Sequential mutation of a helical minibinder against a bacterial DUF4258 domain

The target is a DUF4258 domain-containing protein from Bacteria, one of a family whose function is not assigned. Its sequence is: MPILERIRYAVREQDYRISAHANEEMSEDYLTSEDVEKILLSGQIKKRFSRDPRGTRYEIAGKSTDGRRANVVCRFLPSQVLSIITAFVEEKDRE

The site on this protein has two parts. One is a helix running from A20 to D29, rich in acidic residues (E24, E25, E28 and D29). The other is a strand surface where hydrophobic F49, V73, I85, T86 and F88 lie among charged K47, R57, E59 and R75, bordered by a loop from S50 to R54. The site therefore offers a negative helix, a greasy patch and a largely positive rim.

The binder is a 92-residue helical minibinder, and the starting sequence is: DEEEEEDEEEIYDLAEIVDEIARELGQDDPEARQLLREARAALREFRRARRSRRRRRARREALLKAKALIRRILKNYGPAGLQRYSERYLRQ

Folding the sequences together gives this model.
Amino acid sequence: MPILERIRYAVREQDYRISAHANEEMSEDYLTSEDVEKILLSGQIKKRFSRDPRGTRYEIAGKSTDGRRANVVCRFLPSQVLSIITAFVEEKDRE
Amino acid sequence: DEEEEEDEEEIYDLAEIVDEIARELGQDDPEARQLLREARAALREFRRARRSRRRRRARREALLKAKALIRRILKNYGPAGLQRYSERYLRQ
Repeated sequence: MPILERIRYAVREQDYRISAHANEEMSEDYLTSEDVEKILLSGQIKKRFSRDPRGTRYEIAGKSTDGRRANVVCRFLPSQVLSIITAFVEEKDRE
Repeated sequence: DEEEEEDEEEIYDLAEIVDEIARELGQDDPEARQLLREARAALREFRRARRSRRRRRARREALLKAKALIRRILKNYGPAGLQRYSERYLRQ
């Protein structure tokens, strides 16, 4: 199964956990768990980070429910639960 | 920018370490919680720097601050399971 489909399956099964850091970043950008789910279900892998032996991290780029461009960074835990490491909106001046 | 991608990966590593430290502390310890808050703030500052040449320097400074704060927390409170992160960050 392609990794993005595996990520989306975890979201559909509600088999994910939002970290404390992710909650803080989400709060600052007015992102909810609904936004995280939308970004993961409809977005695309933008970057892969593989230096950590605990597993590859995936940065998924998508849109929030209100149309802002946003990113979710996640990886699978040994338990197979998807961990949301952070989520944030792209700053407009970066575009 | 390959340097920016390396900084991003390091920030994600540090964010997970901070989350693990927070779970391991488990207890109300004001000094540890203050250091944890400072590390979290530095991680957020990395993301929030402005988009300019100054922004890249500010992002690198925030990364250095986050590493310093996490190093202090790991020295004082890190369980053995977090030592691999200390080797990665404390020797750099």

Its helix 1 lies over the strands and the loop. There E8 pairs with target K47, Y12 packs on target F49, V73 and T86, and E16 pairs with target R54, R57 and R75. Helix 2 sets arginines against the acidic target helix, and helix 4 adds Y85 beside target R54. Every structure and every outcome below is computed, taken from a model's own judgment of the interface, and none is measured. Each round compares a variant with the incumbent, the best design so far.

The first round combines E8->N in helix 1 with R88->K in helix 4. With both mutations in place, predicted binding to the target is far weaker than for the incumbent, which stays. In the incumbent, E8 forms a salt bridge with target K47 and packs on target F49, while R88 only grazes the target loop. The model finds no reliable placement for the variant. Neutral N8 cannot keep the salt bridge, which probably matters more than the charge-preserving change at 88, though the two are not separated.

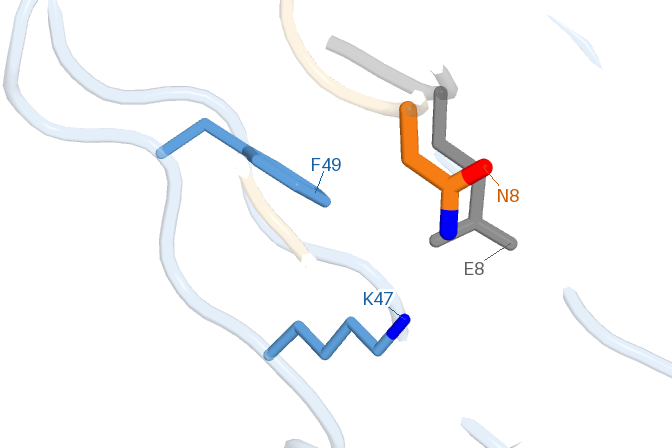
Close-up of E8->N by target K47 and F49, with the old side chain in gray, the new one in orange and the target's residues in blue. Each close-up shows one of several predicted models, with close polar atoms joined by dashes; the text counts only contacts that most of the models share.

The next round takes R40->Q and L43->F, both in helix 2. For this pair, the model expects the binder to hold the target much more loosely, and the incumbent is kept. R40 forms a salt bridge with target E24, and L43 sits lightly against target H21 and E25. Q40 is uncharged and loses that salt bridge, while F43 is bulkier. Either change could contribute, and no trustworthy pose exists to show which does.

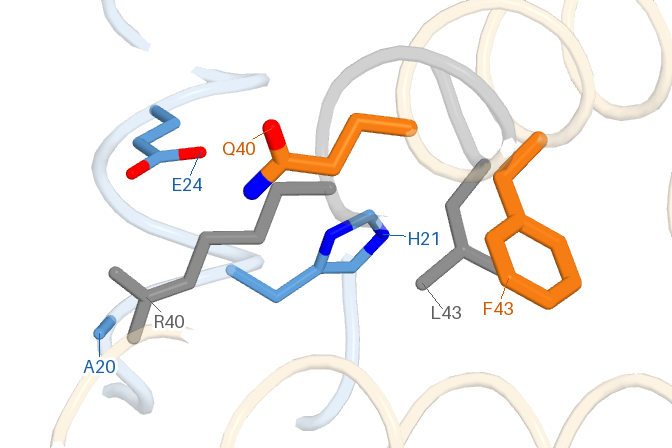
Close-up of R40->Q and L43->F near target A20, H21 and E24.

D19->S is tested alone in helix 1. Probably, by the model's estimate, it leaves the binder gripping the target far less tightly, so the incumbent stands. D19 makes only slight contact with target S19 and A20, and the variant's pose is too uncertain to read. The contacts do not explain so large a loss.

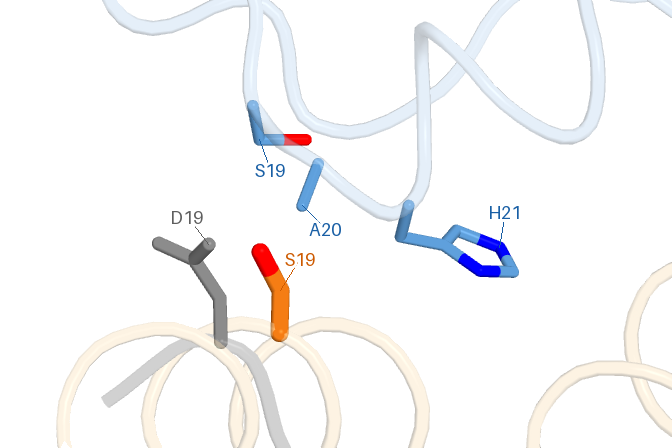
Close-up of D19->S, laid onto the earlier design's pose, near target S19, A20 and H21.

E9->D in helix 1 now joins R48->Q in helix 2. Judged against the incumbent, the variant's predicted hold on the target is neither firmer nor looser, and the incumbent remains. E9 packs on target F49 and R51 and bonds to the backbone of target S50 and R51. D9 keeps F49 and the R51 salt bridge and adds one to target R57, but binder D13 gives up its own salt bridge with R57. Q48 loses the salt bridges of R48 to target E25, E28 and D29, while neighboring R47 gains bonds to E25 and D29. These exchanges may roughly cancel.

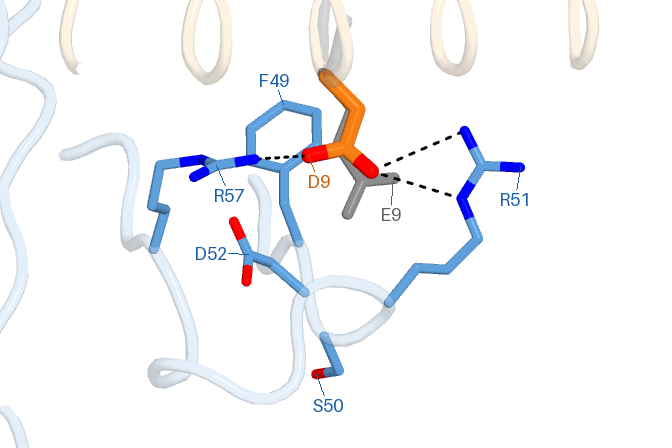
Close-up of E9->D near target F49, S50, R51, D52 and R57.

Y12->H changes the aromatic residue of helix 1 that faces the strands. Introducing it greatly decreases the binder's predicted affinity for the target, and the incumbent is retained. Y12 packs on target F49, V73 and T86 and hydrogen-bonds to target E59. Histidine is smaller and more polar, so it probably fills this greasy patch less well, although the variant has no dependable pose to confirm it.

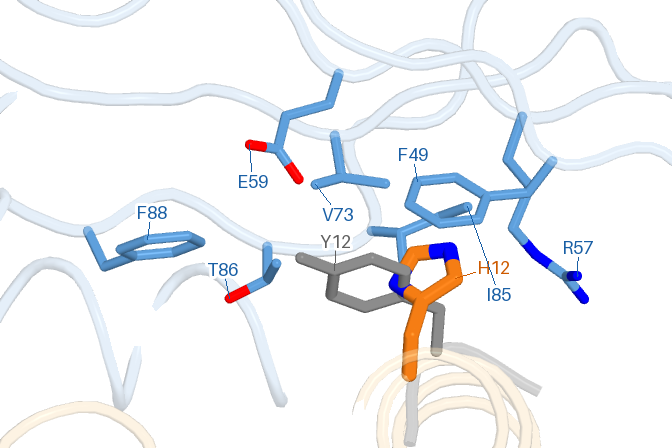
Close-up of Y12->H, laid onto the earlier design's pose, near target F49, R57, E59, V73, I85, T86 and F88.

This round pairs D13->H in helix 1 with Y85->E in helix 4. With the two in place, binding to the target is predicted to be far stronger than for the incumbent, and the variant takes over that role. D13 has a salt bridge with target R57 but also sits near target D52, a like charge. H13 instead hydrogen-bonds to D52 and packs on it. E85 still packs on target R54 and replaces Y85's hydrogen bond with a salt bridge. Both changes suit the local charges, but their shares in the gain cannot be told apart.

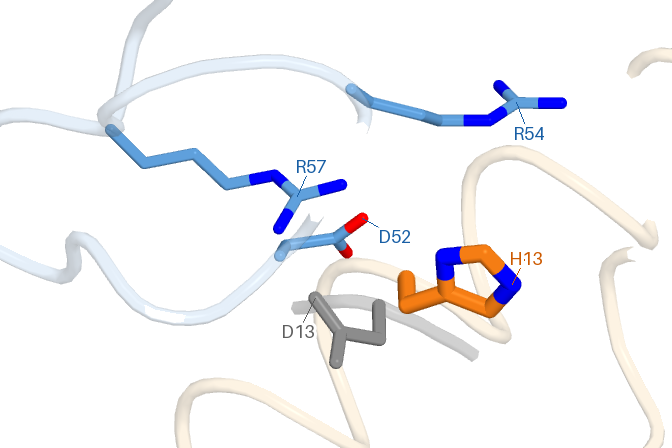
Close-up of D13->H near target D52, R54 and R57.

On this new background, R48->H is made alone in helix 2. The binder is predicted to hold the target more loosely, so the incumbent is unchanged. R48 forms a salt bridge with target E28; H48 keeps only a hydrogen bond to it. The weaker positive character of histidine is a likely reason, beside an acidic helix.

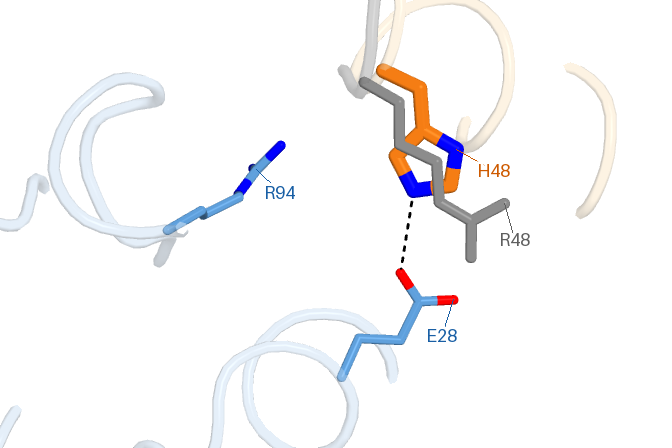
Close-up of R48->H near target E28 and R94.

E9->W and E20->W put two large aromatics into helix 1. Probably, they leave the binder holding the target far less tightly, in the model's view, and the incumbent stays. E9 packs on target F49, R51 and D52 and bonds to the backbone of R51 and D52, while E20 has a salt bridge with target R54. Tryptophan carries no negative charge for these arginines, a plausible cause, but no clear pose emerges and the two changes are not separated.

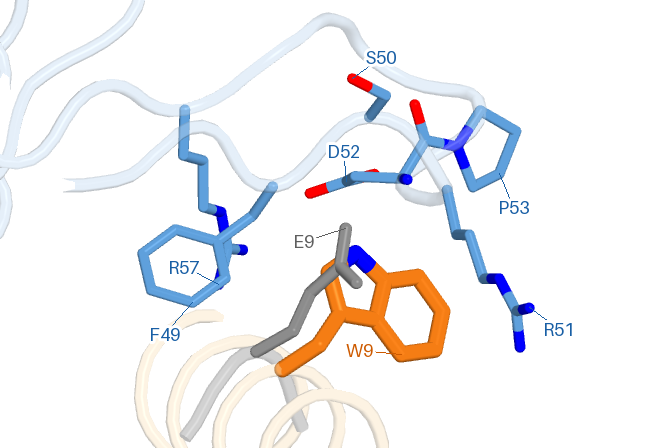
Close-up of E9->W near target F49, S50, R51, D52, P53 and R57.

E2->D at the start of helix 1 comes with R44->E in helix 2. Judged against the incumbent, the variant's predicted hold on the target is much looser, and it is set aside. E2 scarcely meets the target, and D2 has no lasting contact. R44, by contrast, pairs with target E24 and packs on target E28, whereas E44 faces both with a like charge. That repulsion is the likelier source of the loss, though the mutations are tested together.

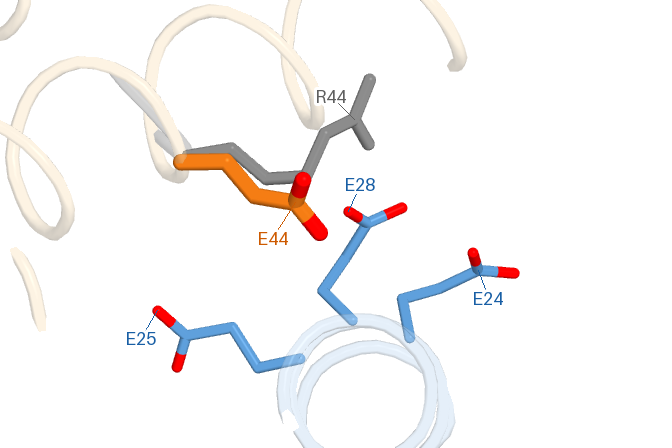
Close-up of R44->E near target E24, E25 and E28.

E9->D returns, now with R40->Y in helix 2. Introducing the pair decreases the predicted affinity for the target, and the incumbent holds its place. D9 gains a salt bridge with target R57 but loses the packing and backbone bonds of E9 and lies near the like charge of target D52. Y40 packs on target H21 and E24 but gives up R40's salt bridge with E24. Either loss could weigh here.

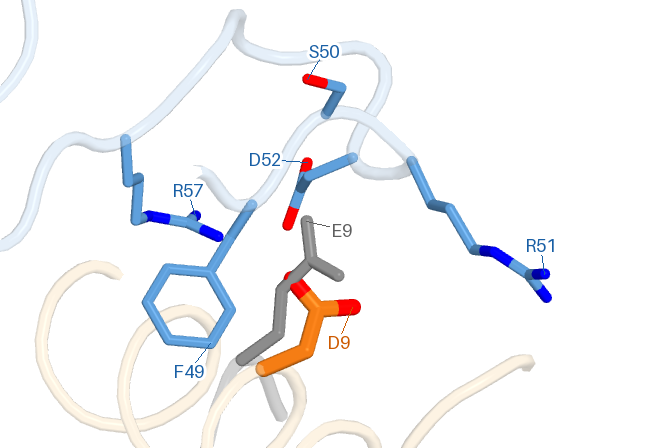
Close-up of E9->D near target F49, S50, R51, D52 and R57.

E9->Q is then made alone. With it in place, predicted binding is about the same as for the incumbent, which is not replaced. Q9 still packs on target F49 and R51 and bonds to the backbone of R51, but it loses its contacts with D52. Glutamine matches glutamate in length and stays polar, which may be why so little changes.

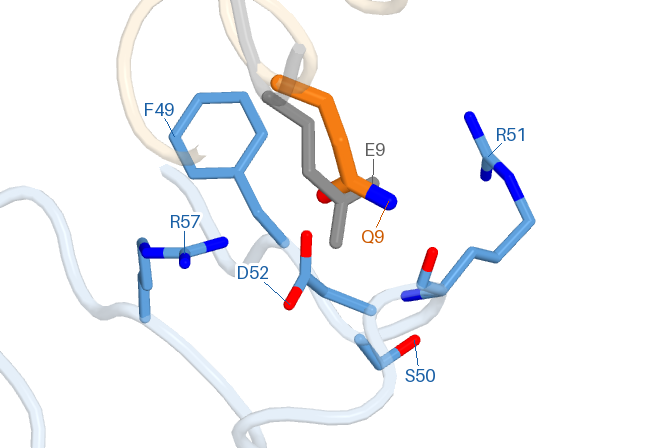
Close-up of E9->Q near target F49, S50, R51, D52 and R57.

The following round joins E5->D in helix 1 to R47->N in helix 2. The model has this binder holding the target more tightly, and it becomes the incumbent. E5 only brushes target K47 and F49, while D5 forms a salt bridge with K47. N47 gives up the salt bridges of R47 to target E25 and D29, yet hydrogen-bonds to E25 and still packs on E25 and F88. The new K47 salt bridge may help, but the contacts do not settle which mutation matters.

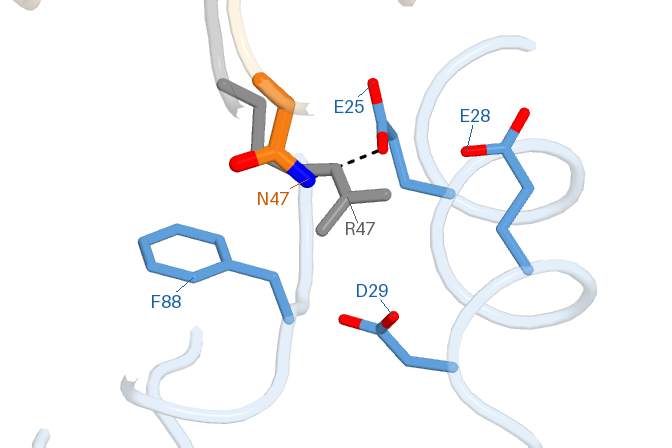
Close-up of R47->N near target E25, E28, D29 and F88.

E8->K and E9->Q change two neighbors in helix 1. Probably, the pair leaves the binder holding the target just as tightly, by prediction, and the incumbent continues. K8 exchanges the salt bridge with target K47 for one with target E59, and now has like charges near target K46 and K47. Q9 keeps its packing on target F49 but loses R51 and the backbone bonds. The gains and losses at position 8 may offset each other.

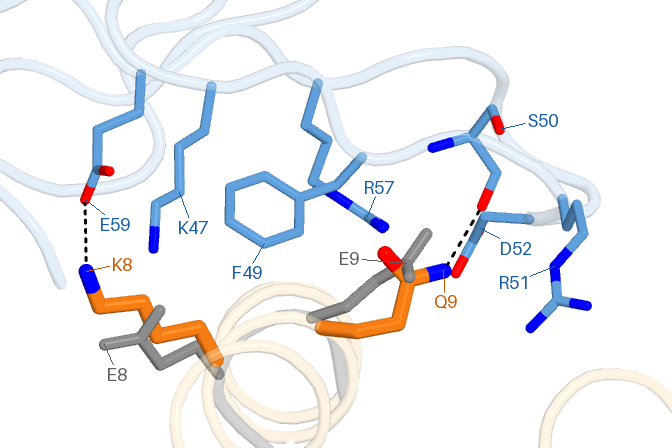
Close-up of E9->Q and E8->K near target K47, F49, S50, R51, D52, R57 and E59.

E9->Q is now tried by itself on the current background. Judged against the incumbent, the variant's predicted hold on the target is firmer, and it is carried forward. Q9 packs on target F49 and R51 and keeps a bond to the backbone of R51, while those to S50 and D52 disappear. Binder E16 and E85 both gain packing on target R54. Losing a negative charge near D52 may help, but the same swap made no difference before D5 and N47 were present, so its value seems to depend on its surroundings.

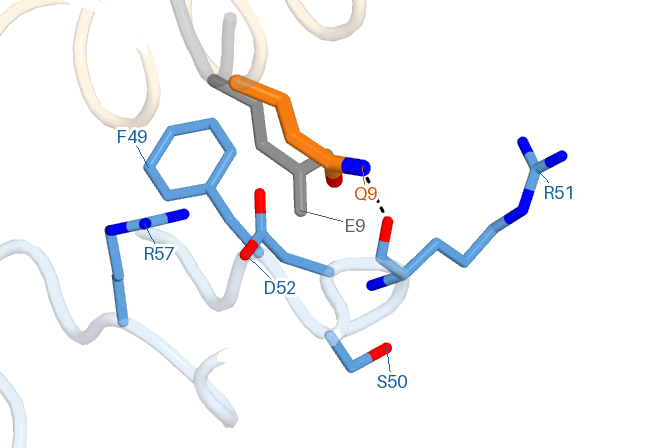
Close-up of E9->Q near target F49, S50, R51, D52 and R57.

R50->V replaces an arginine of helix 2. Introducing it greatly decreases the predicted affinity for the target, and the incumbent stays. R50 pairs with target D29, packs on target F88 and bonds to the backbone of target V89. V50 has no steady contact with the target. Valine is short and uncharged, so it can replace neither the salt bridge nor the hydrogen bond.

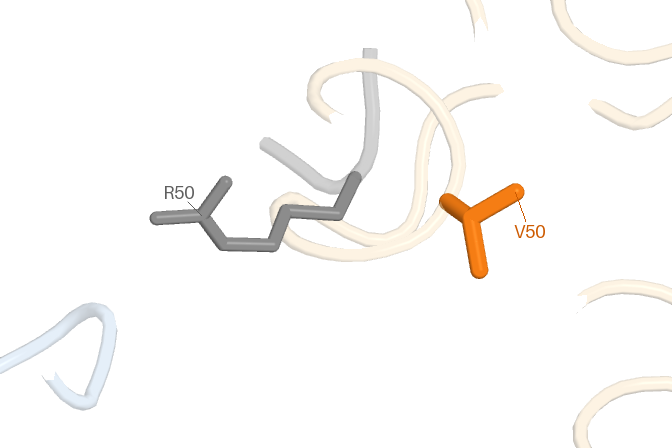
Close-up of R50->V, with the old binder laid onto the new pose and no target residue close enough to be drawn.

Q34->R in helix 2 and Q83->E in helix 4 alter two residues without steady contact with the target. With both in place, binding is predicted to be far weaker than for the incumbent, which is kept. The variant has no pose clear enough to interpret, and the incumbent's contacts offer no explanation.

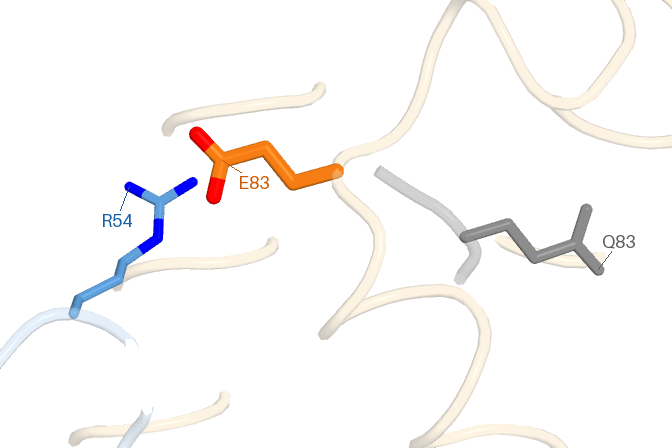
Close-up of Q83->E, laid onto the earlier design's pose, near target R54.

E8->K appears again, this time with A32->V in helix 2. The model predicts a far looser grip on the target, and the incumbent survives. K8 again trades the salt bridge with target K47 for one with target E59 and comes near the like charge of target K46. Binder H13 also loses its contacts with target D52. Residue 32 does not touch the target before or after, so the exchange of charge at 8 is a possible cause, but an indirect effect of V32 is not excluded.

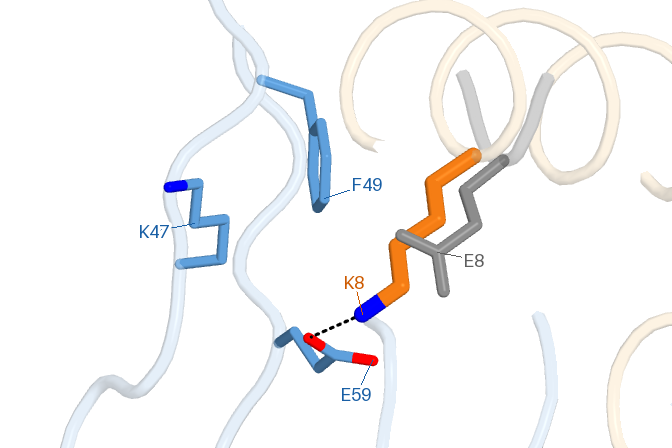
Close-up of E8->K near target K47, F49 and E59.

The best design overall is thus the one carrying D5, Q9, H13, N47 and E85, predicted to bind far more strongly than the start. Its sequence is: DEEEDEDEQEIYHLAEIVDEIARELGQDDPEARQLLREARAALREFNRARRSRRRRRARREALLKAKALIRRILKNYGPAGLQRESERYLRQ

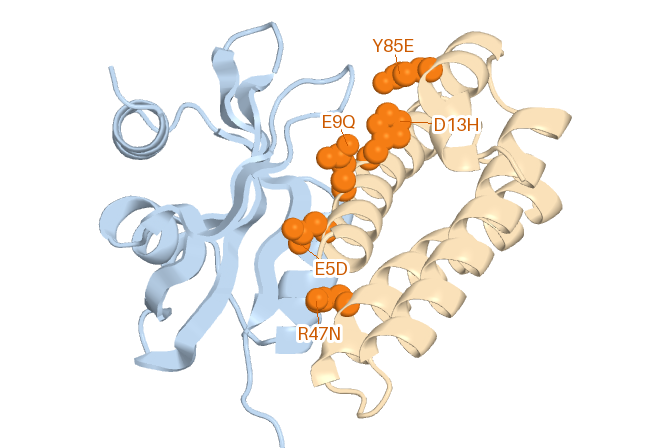
The whole final complex, with the target in pale blue, the binder in pale orange and the side chains that differ from the start as orange spheres.

Taken together, the predictions favor a binder that answers each part of this target with the matching chemistry. Over the strands, position 12 calls for a large aromatic: Y12 covers target F49, V73 and T86, and histidine does badly there. Around it, acidic side chains suit the target's basic residues, with D5 and E8 at K47, E16 at R54, R57 and R75, and E20 and E85 at R54. At position 8, asparagine and lysine never improve the design, though each is tested only alongside another mutation. Position 9 favors a polar side chain that reaches the backbone of target R51. Glutamine is neutral or helpful depending on background, aspartate brings no gain in either pairing, and tryptophan is part of a pair that fares far worse. Near target D52, H13 looks preferable to an acid, but its benefit is not separated from that of E85.

Against the acidic target helix, helix 2 should stay largely basic. R50 is the clearest case, since its loss alone is costly, and R48 is better than histidine. R44 should probably not become acidic, and replacing R40 never helps, though it is never replaced alone. Position 47 is an exception, where a polar asparagine that still packs on target F88 is accepted within a favorable pair. What the predictions advise against is placing like charges together, shrinking the aromatic at 12, or removing the arginine at 50. They also urge caution at D19, and at residues 34 and 83, where changes coincide with large losses that the contacts do not explain.